Researcher: A tyrosine sits on one of the target's strands, beside a helix crowded with arginines and aspartates. That is the site on this NIPSNAP family protein from Streptomyces, and the binder is a nanobody.

Target: MITCVVEYTIDAAKIDAFERFAERWMTLVEEHGGTHHGYFLPAEGASDKALALFSFPSLAAYERYRELFGRHPDFVAADRIRDDSGCVLRYERTFMRPLLPRRD

Starting nanobody: QVQLVESGGGLVQAGGSLRLSCAASGYLSSFERVGWYRQAPGKERELVAGIYSAGGVTYYADSVKGRFTISRDNAKNTVYLQMNSLKPEDTAVYYCAAMDGGPRSERYWGQGTQVTVSS

Here is the predicted structure of the unmutated complex.
Amino acid sequence: MITCVVEYTIDAAKIDAFERFAERWMTLVEEHGGTHHGYFLPAEGASDKALALFSFPSLAAYERYRELFGRHPDFVAADRIRDDSGCVLRYERTFMRPLLPRRD
Amino acid sequence: QVQLVESGGGLVQAGGSLRLSCAASGYLSSFERVGWYRQAPGKERELVAGIYSAGGVTYYADSVKGRFTISRDNAKNTVYLQMNSLKPEDTAVYYCAAMDGGPRSERYWGQGTQVTVSS
């Protein structure tokens, strides 16, 4: 299992558009072989930082998911929310090995 | 690093046409998508049109649908914006942008080309 960590710098004035973008993207990841762990939005401190975490069983599974970008209508529609609003100023994407707490 | 150069702007009467070109120092097909944006005085820069490299899917702002067409010529390493039925409201500086889909977002902008539509 591999976790994708995305750090966003957002336009705080466009937080509503960013939330719509995030909701669509969480669905896309879940529908296409991933597990989305959520978006984390500004609350206290910096008003322009957000974080998203999602996982795939492998990088190969992630690569199959990436093939839909720019082709699948739902992915294009989600990109349009970002492109039309300008809510994301930039991002950095890192793949990490998860170390999660035990539940039992 | 990557340099983008727009051309084809100018003065045109309402109802007229222009074709904008975006040329790059690197391969435009290596970016996730290429887009045209515009900025009128006192307004925010807004998306006009975009084209994806992988699937060739195009998209447009509602204000330009049916009038503008984005296209790509990979042999010439150039992206075009054909603007038909121009209106005074289309007056703006038009920018080409190339967006990288890599681990860090990289967006490269040209210097812009002025389009002025007289009534």
């Amino acid at each position: 299992m591999i976790t994708c960590v995305v750090e966003y710098t957002i336009d705080a004035a466009k937080i509503d558009a960013f939330e719509r973008f995030a909701e669509r993207w969480m669905t896309l990841v879940e529908e296409h072989g991933g597990t989305h762990h959520g978006y984390f939005l500004p609350a206290e401190g910096a008003s322009d930082k957000a974080l998203a975490l999602f996982s795939f069983p492998s990088l190969a599974a992630y690569e199959r998911y990436r093939e839909l970008f720019g082709r699948h209508p739902d992915f294009v529609a989600a990109d349009r929310i970002r492109d039309d609003s300008g809510c994301v100023l930039r991002y950095e994407r890192t793949f990490m090995r998860p170390l999660l707490p035990r539940r039992d | 690093q990557v340099q983008l150069v727009e051309s084809g702007g100018g003065l045109v009467q309402a109802g007229g046409s222009l074709r904008l070109s975006c040329a790059a120092s690197g391969y435009l097909s290596s970016f996730e998508r290429v887009g045209w944006y515009r900025q009128a005085p006192g307004k925010e820069r807004e998306l006009v049109a975009g084209i994806y490299s992988a699937g060739g899917v195009t998209y447009y702002a509602d204000s330009v649908k049916g009038r503008f067409t984005i296209s790509r010529d990979n042999a010439k390493n150039t992206v075009y914006l054909q603007m038909n039925s121009l209106k005074p409201e289309d007056t703006a500086v038009y920018y080409c942008a190339a967006m990288d889909g890599g681990p860090r977002s990289e967006r490269y902008w040209g210097q812009g080309t002025q389009v002025t539509v007289s009534s």

Modeller: All structures and binding changes here are computed, not measured. Numbering is sequential along each chain. The binder's CDR3 runs along the target's Arg90 to Arg93 strand, while CDR2 meets the helix and the loop at Gly70 and Arg71.

Researcher: Take A54D/G55S/P103R. In CDR2, Ala54's backbone hydrogen-bonds to the target's Arg71, and Gly55 grazes that loop. In CDR3, Pro103 pairs backbones with the target's Arg93. Does this mutant hold on more tightly?

Modeller: Seemingly yes, by prediction, and it becomes the reference. Ser55 bonds to Gly70's backbone and rests against Arg71, which Asp54 only brushes. Arg103 keeps the pairing and adds a salt bridge to the target's Glu92. The new polar contacts may help, but no edit is isolated.

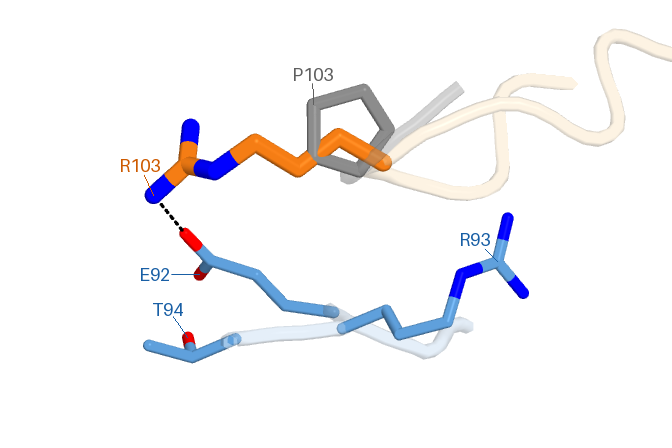
P103R beside the target's Glu92 and Arg93, with the old side chain gray, the new one orange and target residues blue. Dashes in these pictures mark polar contacts in a single prediction; only those that persist from model to model count as bonds in the text.

Researcher: The binder's Val57 skims the target's Gly70, Arg71 and Val76, and Gly101's backbone bonds to Arg66 and Tyr91. With V57Y/G101L, would binding remain the same?

Modeller: No, it is predicted to decrease, so the reference stays. Tyr57 lies against Gly70 and Val76, but Leu101 loses both bonds. Glycine may permit a loop shape that leucine resists.

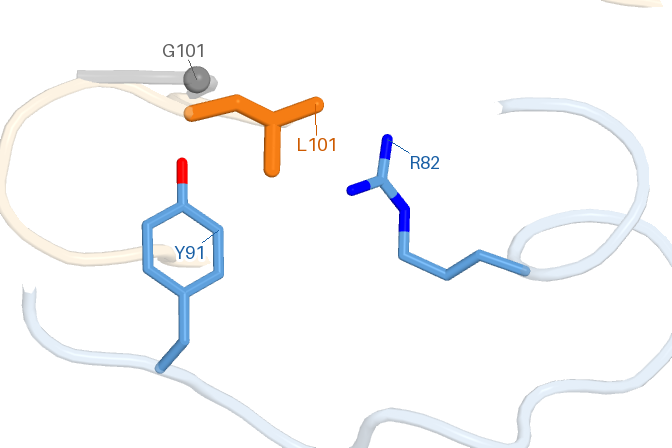
G101L near the target's Arg82 and Tyr91.

Researcher: In CDR1, Arg33 touches the target's Asp79 and bridges to Asp83, close to the like-charged Arg82. The binder's Ser55 holds Gly70, and Ser105 bonds to Tyr91. Could R33F/S55G/S105Y weaken the interaction?

Modeller: Yes, the prediction is far weaker, with no reliable pose. That leaves no contacts to tell us which edit is responsible.

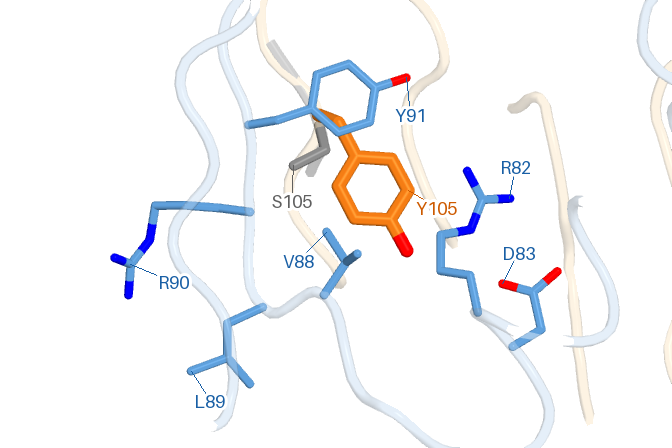
S105Y with the target's Arg82, Asp83 and Val88 to Tyr91.

Researcher: Is binding impaired by R33T, which replaces that same arginine beside the target's Asp79, Arg82 and Asp83?

Modeller: Not at all; predicted binding is enhanced, and this is the new reference. Thr33 makes no lasting contact, while the binder's Met99 settles against Tyr91. Relief from repulsion by Arg82 may outweigh the lost salt bridge.

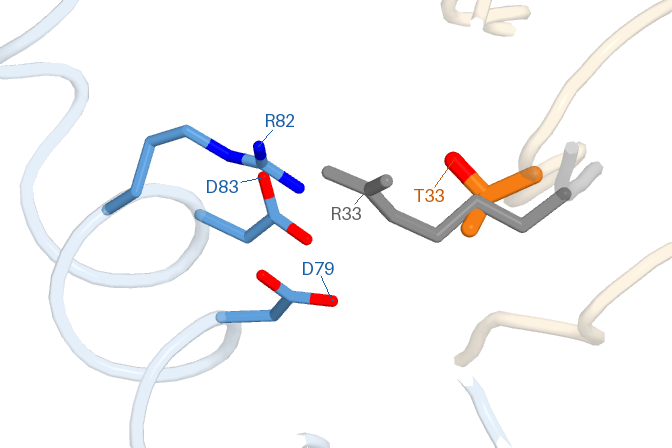
R33T facing the target's Asp79, Arg82 and Asp83.

Researcher: The binder's Asp54 now forms a salt bridge with the target's Arg71, and Glu106 another with Arg90. Val57 skims Gly70 and Val76. Would D54Y/V57I/E106R help or hurt?

Modeller: Hurt badly, in the model, which finds no convincing pose. Two acids facing arginines go at once, one turning positive, so lost charge pairing is a plausible cause.

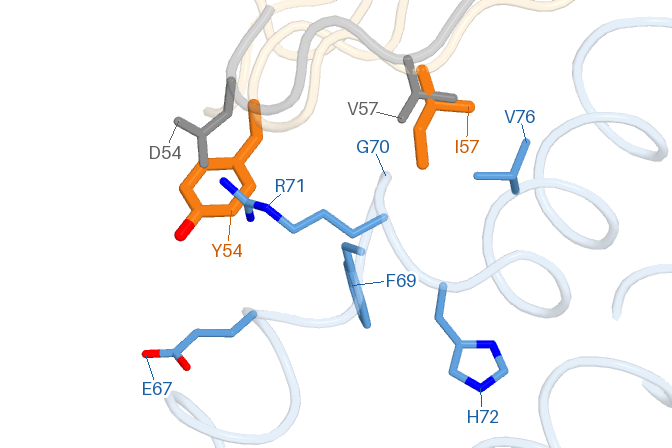
D54Y/V57I laid onto the earlier pose, near the target's Gly70, Arg71 and Val76.

Researcher: The binder's Ser105 touches the target's Tyr91 and pairs with its backbone. How would you describe the impact of S105W?

Modeller: Positive, the predictions say, and the reference takes it on. Trp105 keeps the pairing and spreads across Arg82, Val88, Leu89, Arg90 and Tyr91. Its broad ring probably covers surface between helix and strand that serine cannot reach.

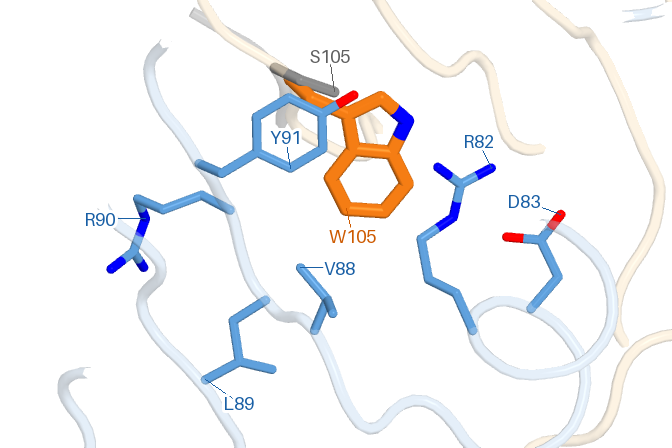
S105W among the target's Arg82 and Val88 to Tyr91.

Researcher: The binder's Asp54 bridges to the target's Arg71, Val57 lightly meets Gly70 and Val76, and Gly101's backbone bonds to Arg66 and Arg93. Does D54N/V57T/G101L grip more tightly?

Modeller: Seemingly not; the predicted grip loosens drastically, and no pose is trustworthy. Losing the charge or the glycine could each contribute.

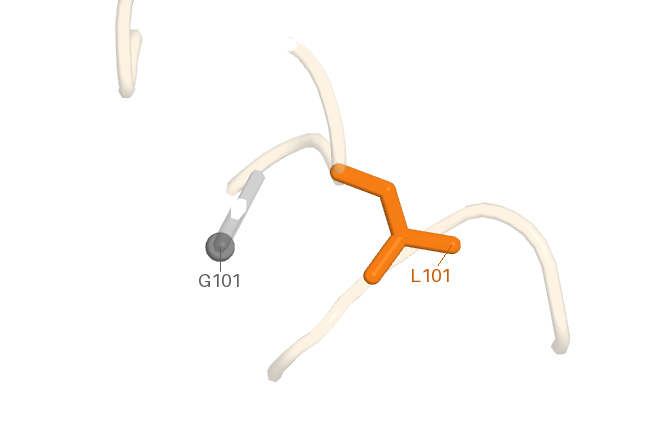
G101L laid onto the earlier pose, with no target residue close enough to draw.

Researcher: The binder's Arg107 hydrogen-bonds to the backbone of the target's Val88, and Val57 still grazes Gly70 and Val76. With V57A/R107I, would binding be unchanged?

Modeller: No, it is expected to fall. Ala57 only brushes Gly70, and Ile107 has no persistent contact. Isoleucine's side chain cannot donate that hydrogen bond, which may be part of the cost.

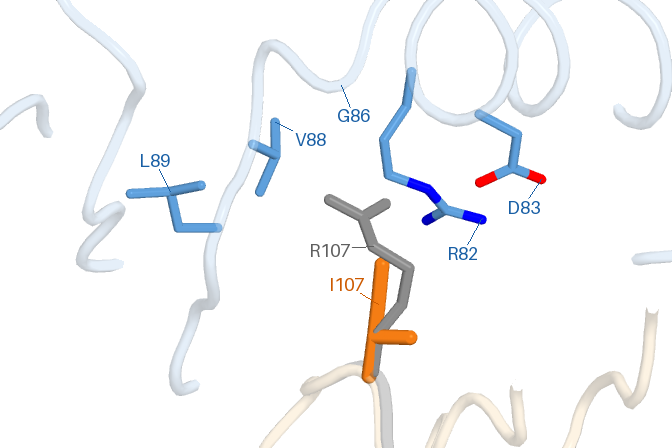
R107I near the target's Arg82, Asp83 and Val88.

Researcher: The binder's Arg104 forms a salt bridge with the target's Glu92, and Glu106 leans on Arg90. Could R104I/E106V weaken the interaction?

Modeller: Yes, severely, by prediction; no dependable pose emerges. Two charged side chains along the strand become hydrophobic, and this mutant cannot separate their effects.

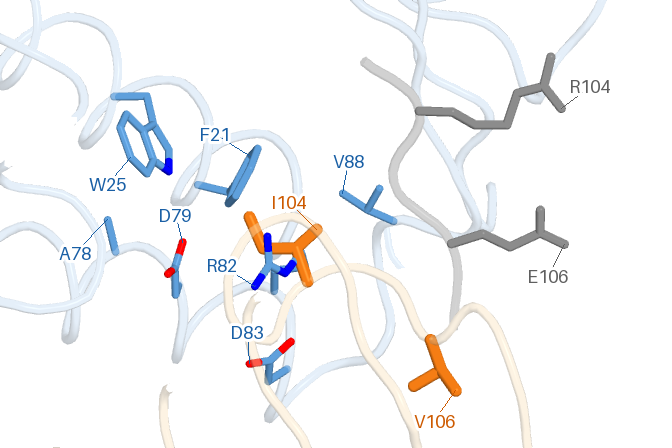
R104I/E106V laid onto the earlier pose, with the target's Asp79, Arg82 and Asp83 among the residues drawn.

Researcher: The binder's Val57 skims the target's Gly70 and Val76, Arg103 pairs with Arg93, and Trp105 covers Arg82 and Val88 to Tyr91. Is binding impaired by V57L/R103Y/W105H?

Modeller: Yes, the computed loss is large. Leu57 adds little, and Tyr103 keeps the pairing and reaches the target's Phe95. His105 bonds to Tyr91 and Arg93 but packs only against Tyr91. Those bonds may be poor compensation for tryptophan's coverage, though three edits share the result.

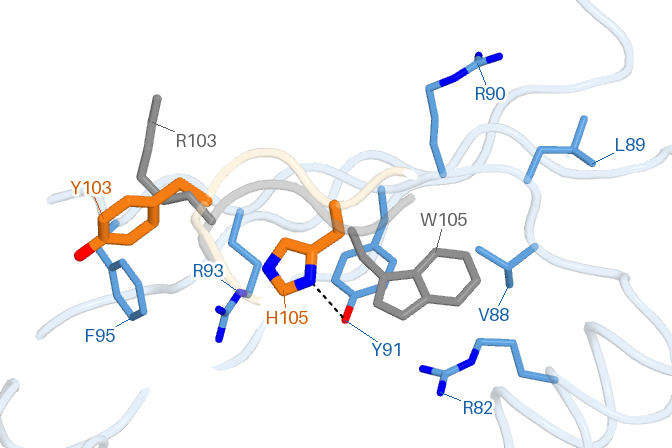
W105H and R103Y along the target's Val88 to Tyr91, Arg93 and Phe95.

Researcher: The binder's Glu106 rests against the target's Arg90. Would E106V alone help or hurt?

Modeller: Hurt greatly, as modelled, leaving no credible pose. This edit alone could account for the R104I/E106V result. An acid seems to suit Arg90, consistent with the outcome of the mutant carrying E106R.

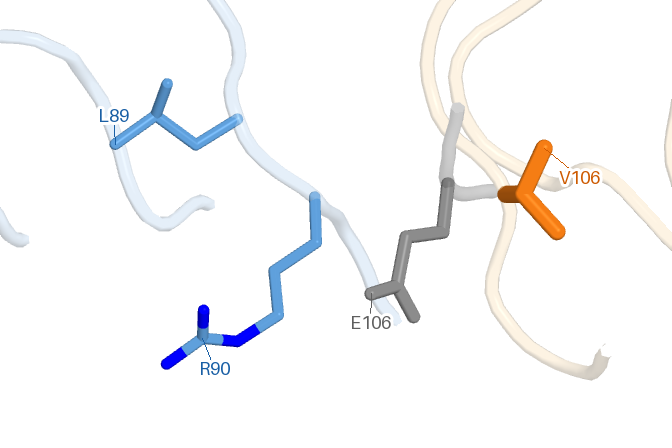
E106V beside the target's Leu89 and Arg90.

Researcher: And the impact of D54N alone, where the binder's aspartate bridges to the target's Arg71?

Modeller: Strongly negative in the prediction, again without a reliable pose. Asparagine is about the same size but neutral, which suggests the charge matters.

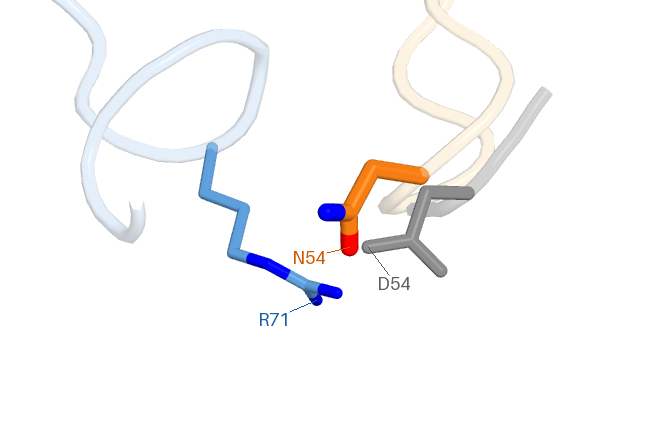
D54N laid onto the earlier pose beside the target's Arg71.

Researcher: In CDR3, Met99 just reaches the target's Asp83, and Arg104 bridges to Glu92. Does M99Q/R104I hold on more tightly?

Modeller: Seemingly yes; predicted binding improves, making this the reference. Gln99 hydrogen-bonds to Asp83, and Ile104 lies against Arg90 and Glu92, presumably along their hydrocarbon stems. Either edit could carry the gain, but the salt bridge at 104 appears dispensable.

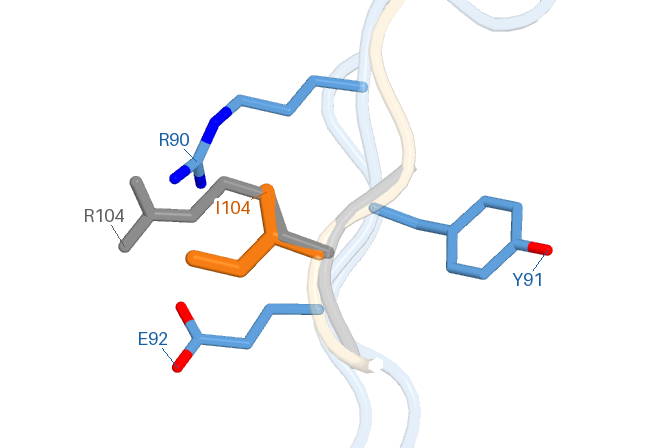
R104I over the target's Arg90, Tyr91 and Glu92.

Researcher: The binder's Glu32 sits near the target's like-charged Asp79, Asp54 bridges to Arg71, and Gly101's backbone bonds to Arg66. With E32D/D54G/G101Q, would binding stay the same?

Modeller: No, a decrease is predicted. Asp32 remains near Asp79, while Gly54 and Gln101 lose their bonds, probably at a cost. The contacts don't explain why this drop is milder than with D54N.

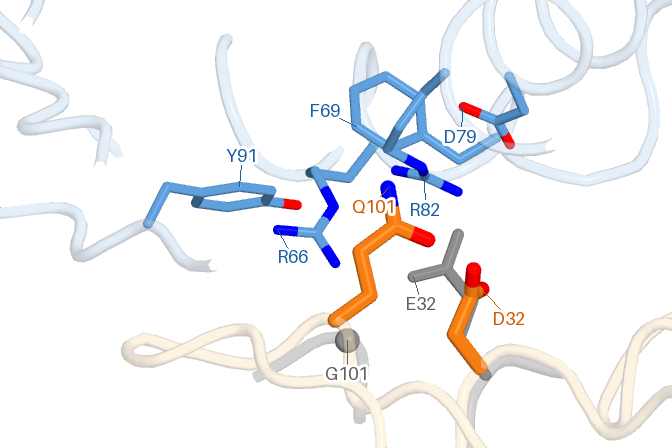
G101Q and E32D near the target's Arg66, Asp79 and Arg82.

Researcher: The binder's Arg103 now engages the target's Glu92 and Arg93, Ile104 covers Arg90 and Glu92, and Arg107 bridges to Asp83. Could R103P/I104V/R107T weaken the interaction?

Modeller: Yes, it is predicted to weaken sharply, and the pose shifts. Pro103 and Thr107 make no stable contact, and Val104 merely grazes Tyr91. Removing both salt bridges may unseat the loop.

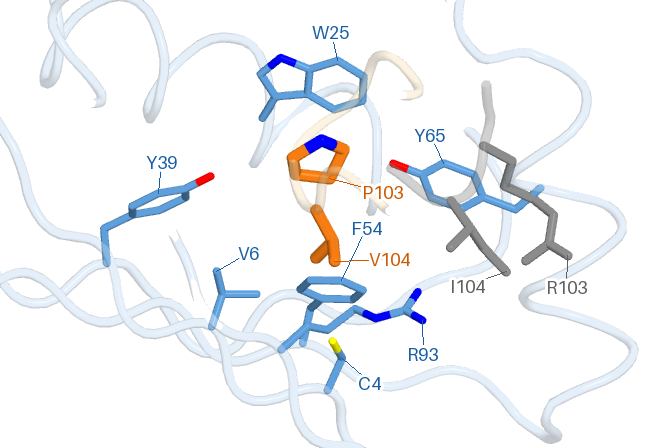
R103P/I104V with the old binder laid onto the new pose, near the target's Tyr39, Tyr65 and Arg93.

Researcher: Is binding impaired by I104V alone, at the binder's contact with the target's Arg90 and Glu92?

Modeller: No, predicted binding is preserved, and the reference keeps isoleucine. Valine touches the same two residues, so the preceding loss more likely involves R103P or R107T.

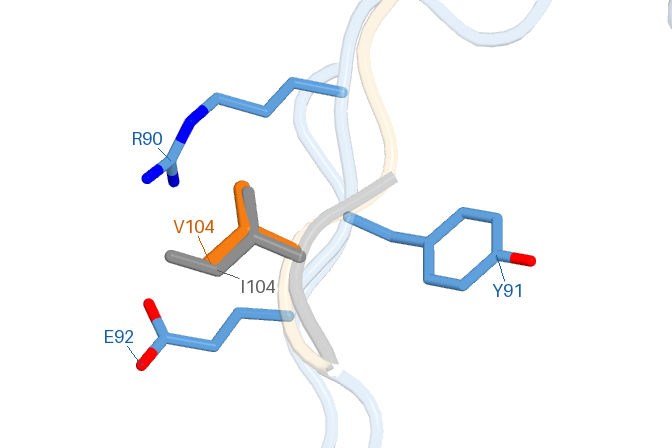
I104V over the target's Arg90, Tyr91 and Glu92.

Researcher: The binder's Arg103 bridges to the target's Glu92 and pairs backbones with Arg93. Would R103K help or hurt?

Modeller: Neither, really, in the prediction, so arginine stays. Lys103 keeps the backbone pairing without the salt bridge, suggesting that this bridge is not essential.

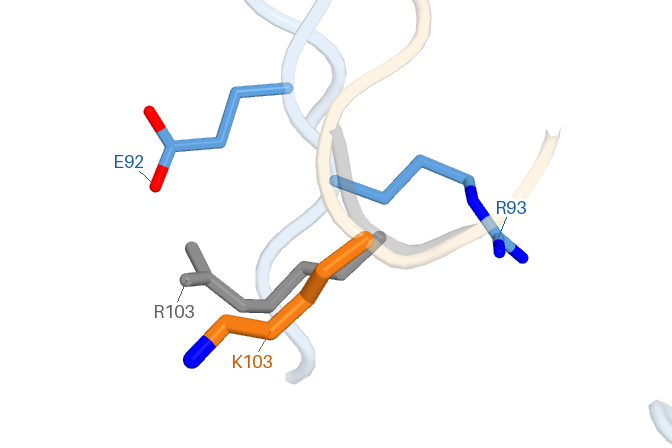
R103K beside the target's Glu92 and Arg93.

Researcher: Which design comes out best?

Modeller: The one carrying R33T/A54D/G55S/M99Q/P103R/R104I/S105W. It is predicted to bind far better than the start, with a confidently modelled interface.

Final nanobody: QVQLVESGGGLVQAGGSLRLSCAASGYLSSFETVGWYRQAPGKERELVAGIYSDSGVTYYADSVKGRFTISRDNAKNTVYLQMNSLKPEDTAVYYCAAQDGGRIWERYWGQGTQVTVSS

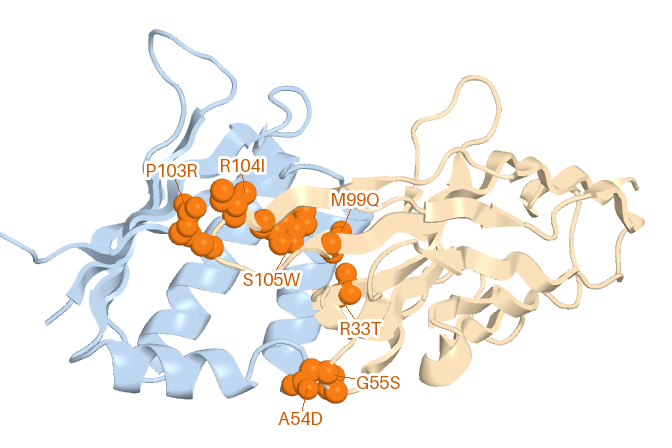
The final complex, with the target pale blue, the binder pale orange and side chains changed from the start as orange spheres.

Researcher: So what does this target want from a binder?

Modeller: The predictions favor a CDR3 that pairs backbones with the target's Tyr91 and Arg93, with tryptophan at binder position 105 spanning strand and helix. They also favor acids facing the target's arginines: Asp54 for Arg71 and Glu106 for Arg90. Single edits support all three side chains.

Position 104 takes isoleucine or valine, and 103 arginine or lysine. Evidence from combined edits points, less firmly, to Ser55 at the target's Gly70, Gln99 and Arg107 at Asp83, and glycine at 101. The binder's Leu47, Tyr52 and Tyr59 supply packing against the helix.

The predictions favor threonine over arginine at 33, near the target's Arg82. They argue against neutralizing 54 or 106 and, more tentatively, against adding bulk at 101 or shrinking the ring at 105.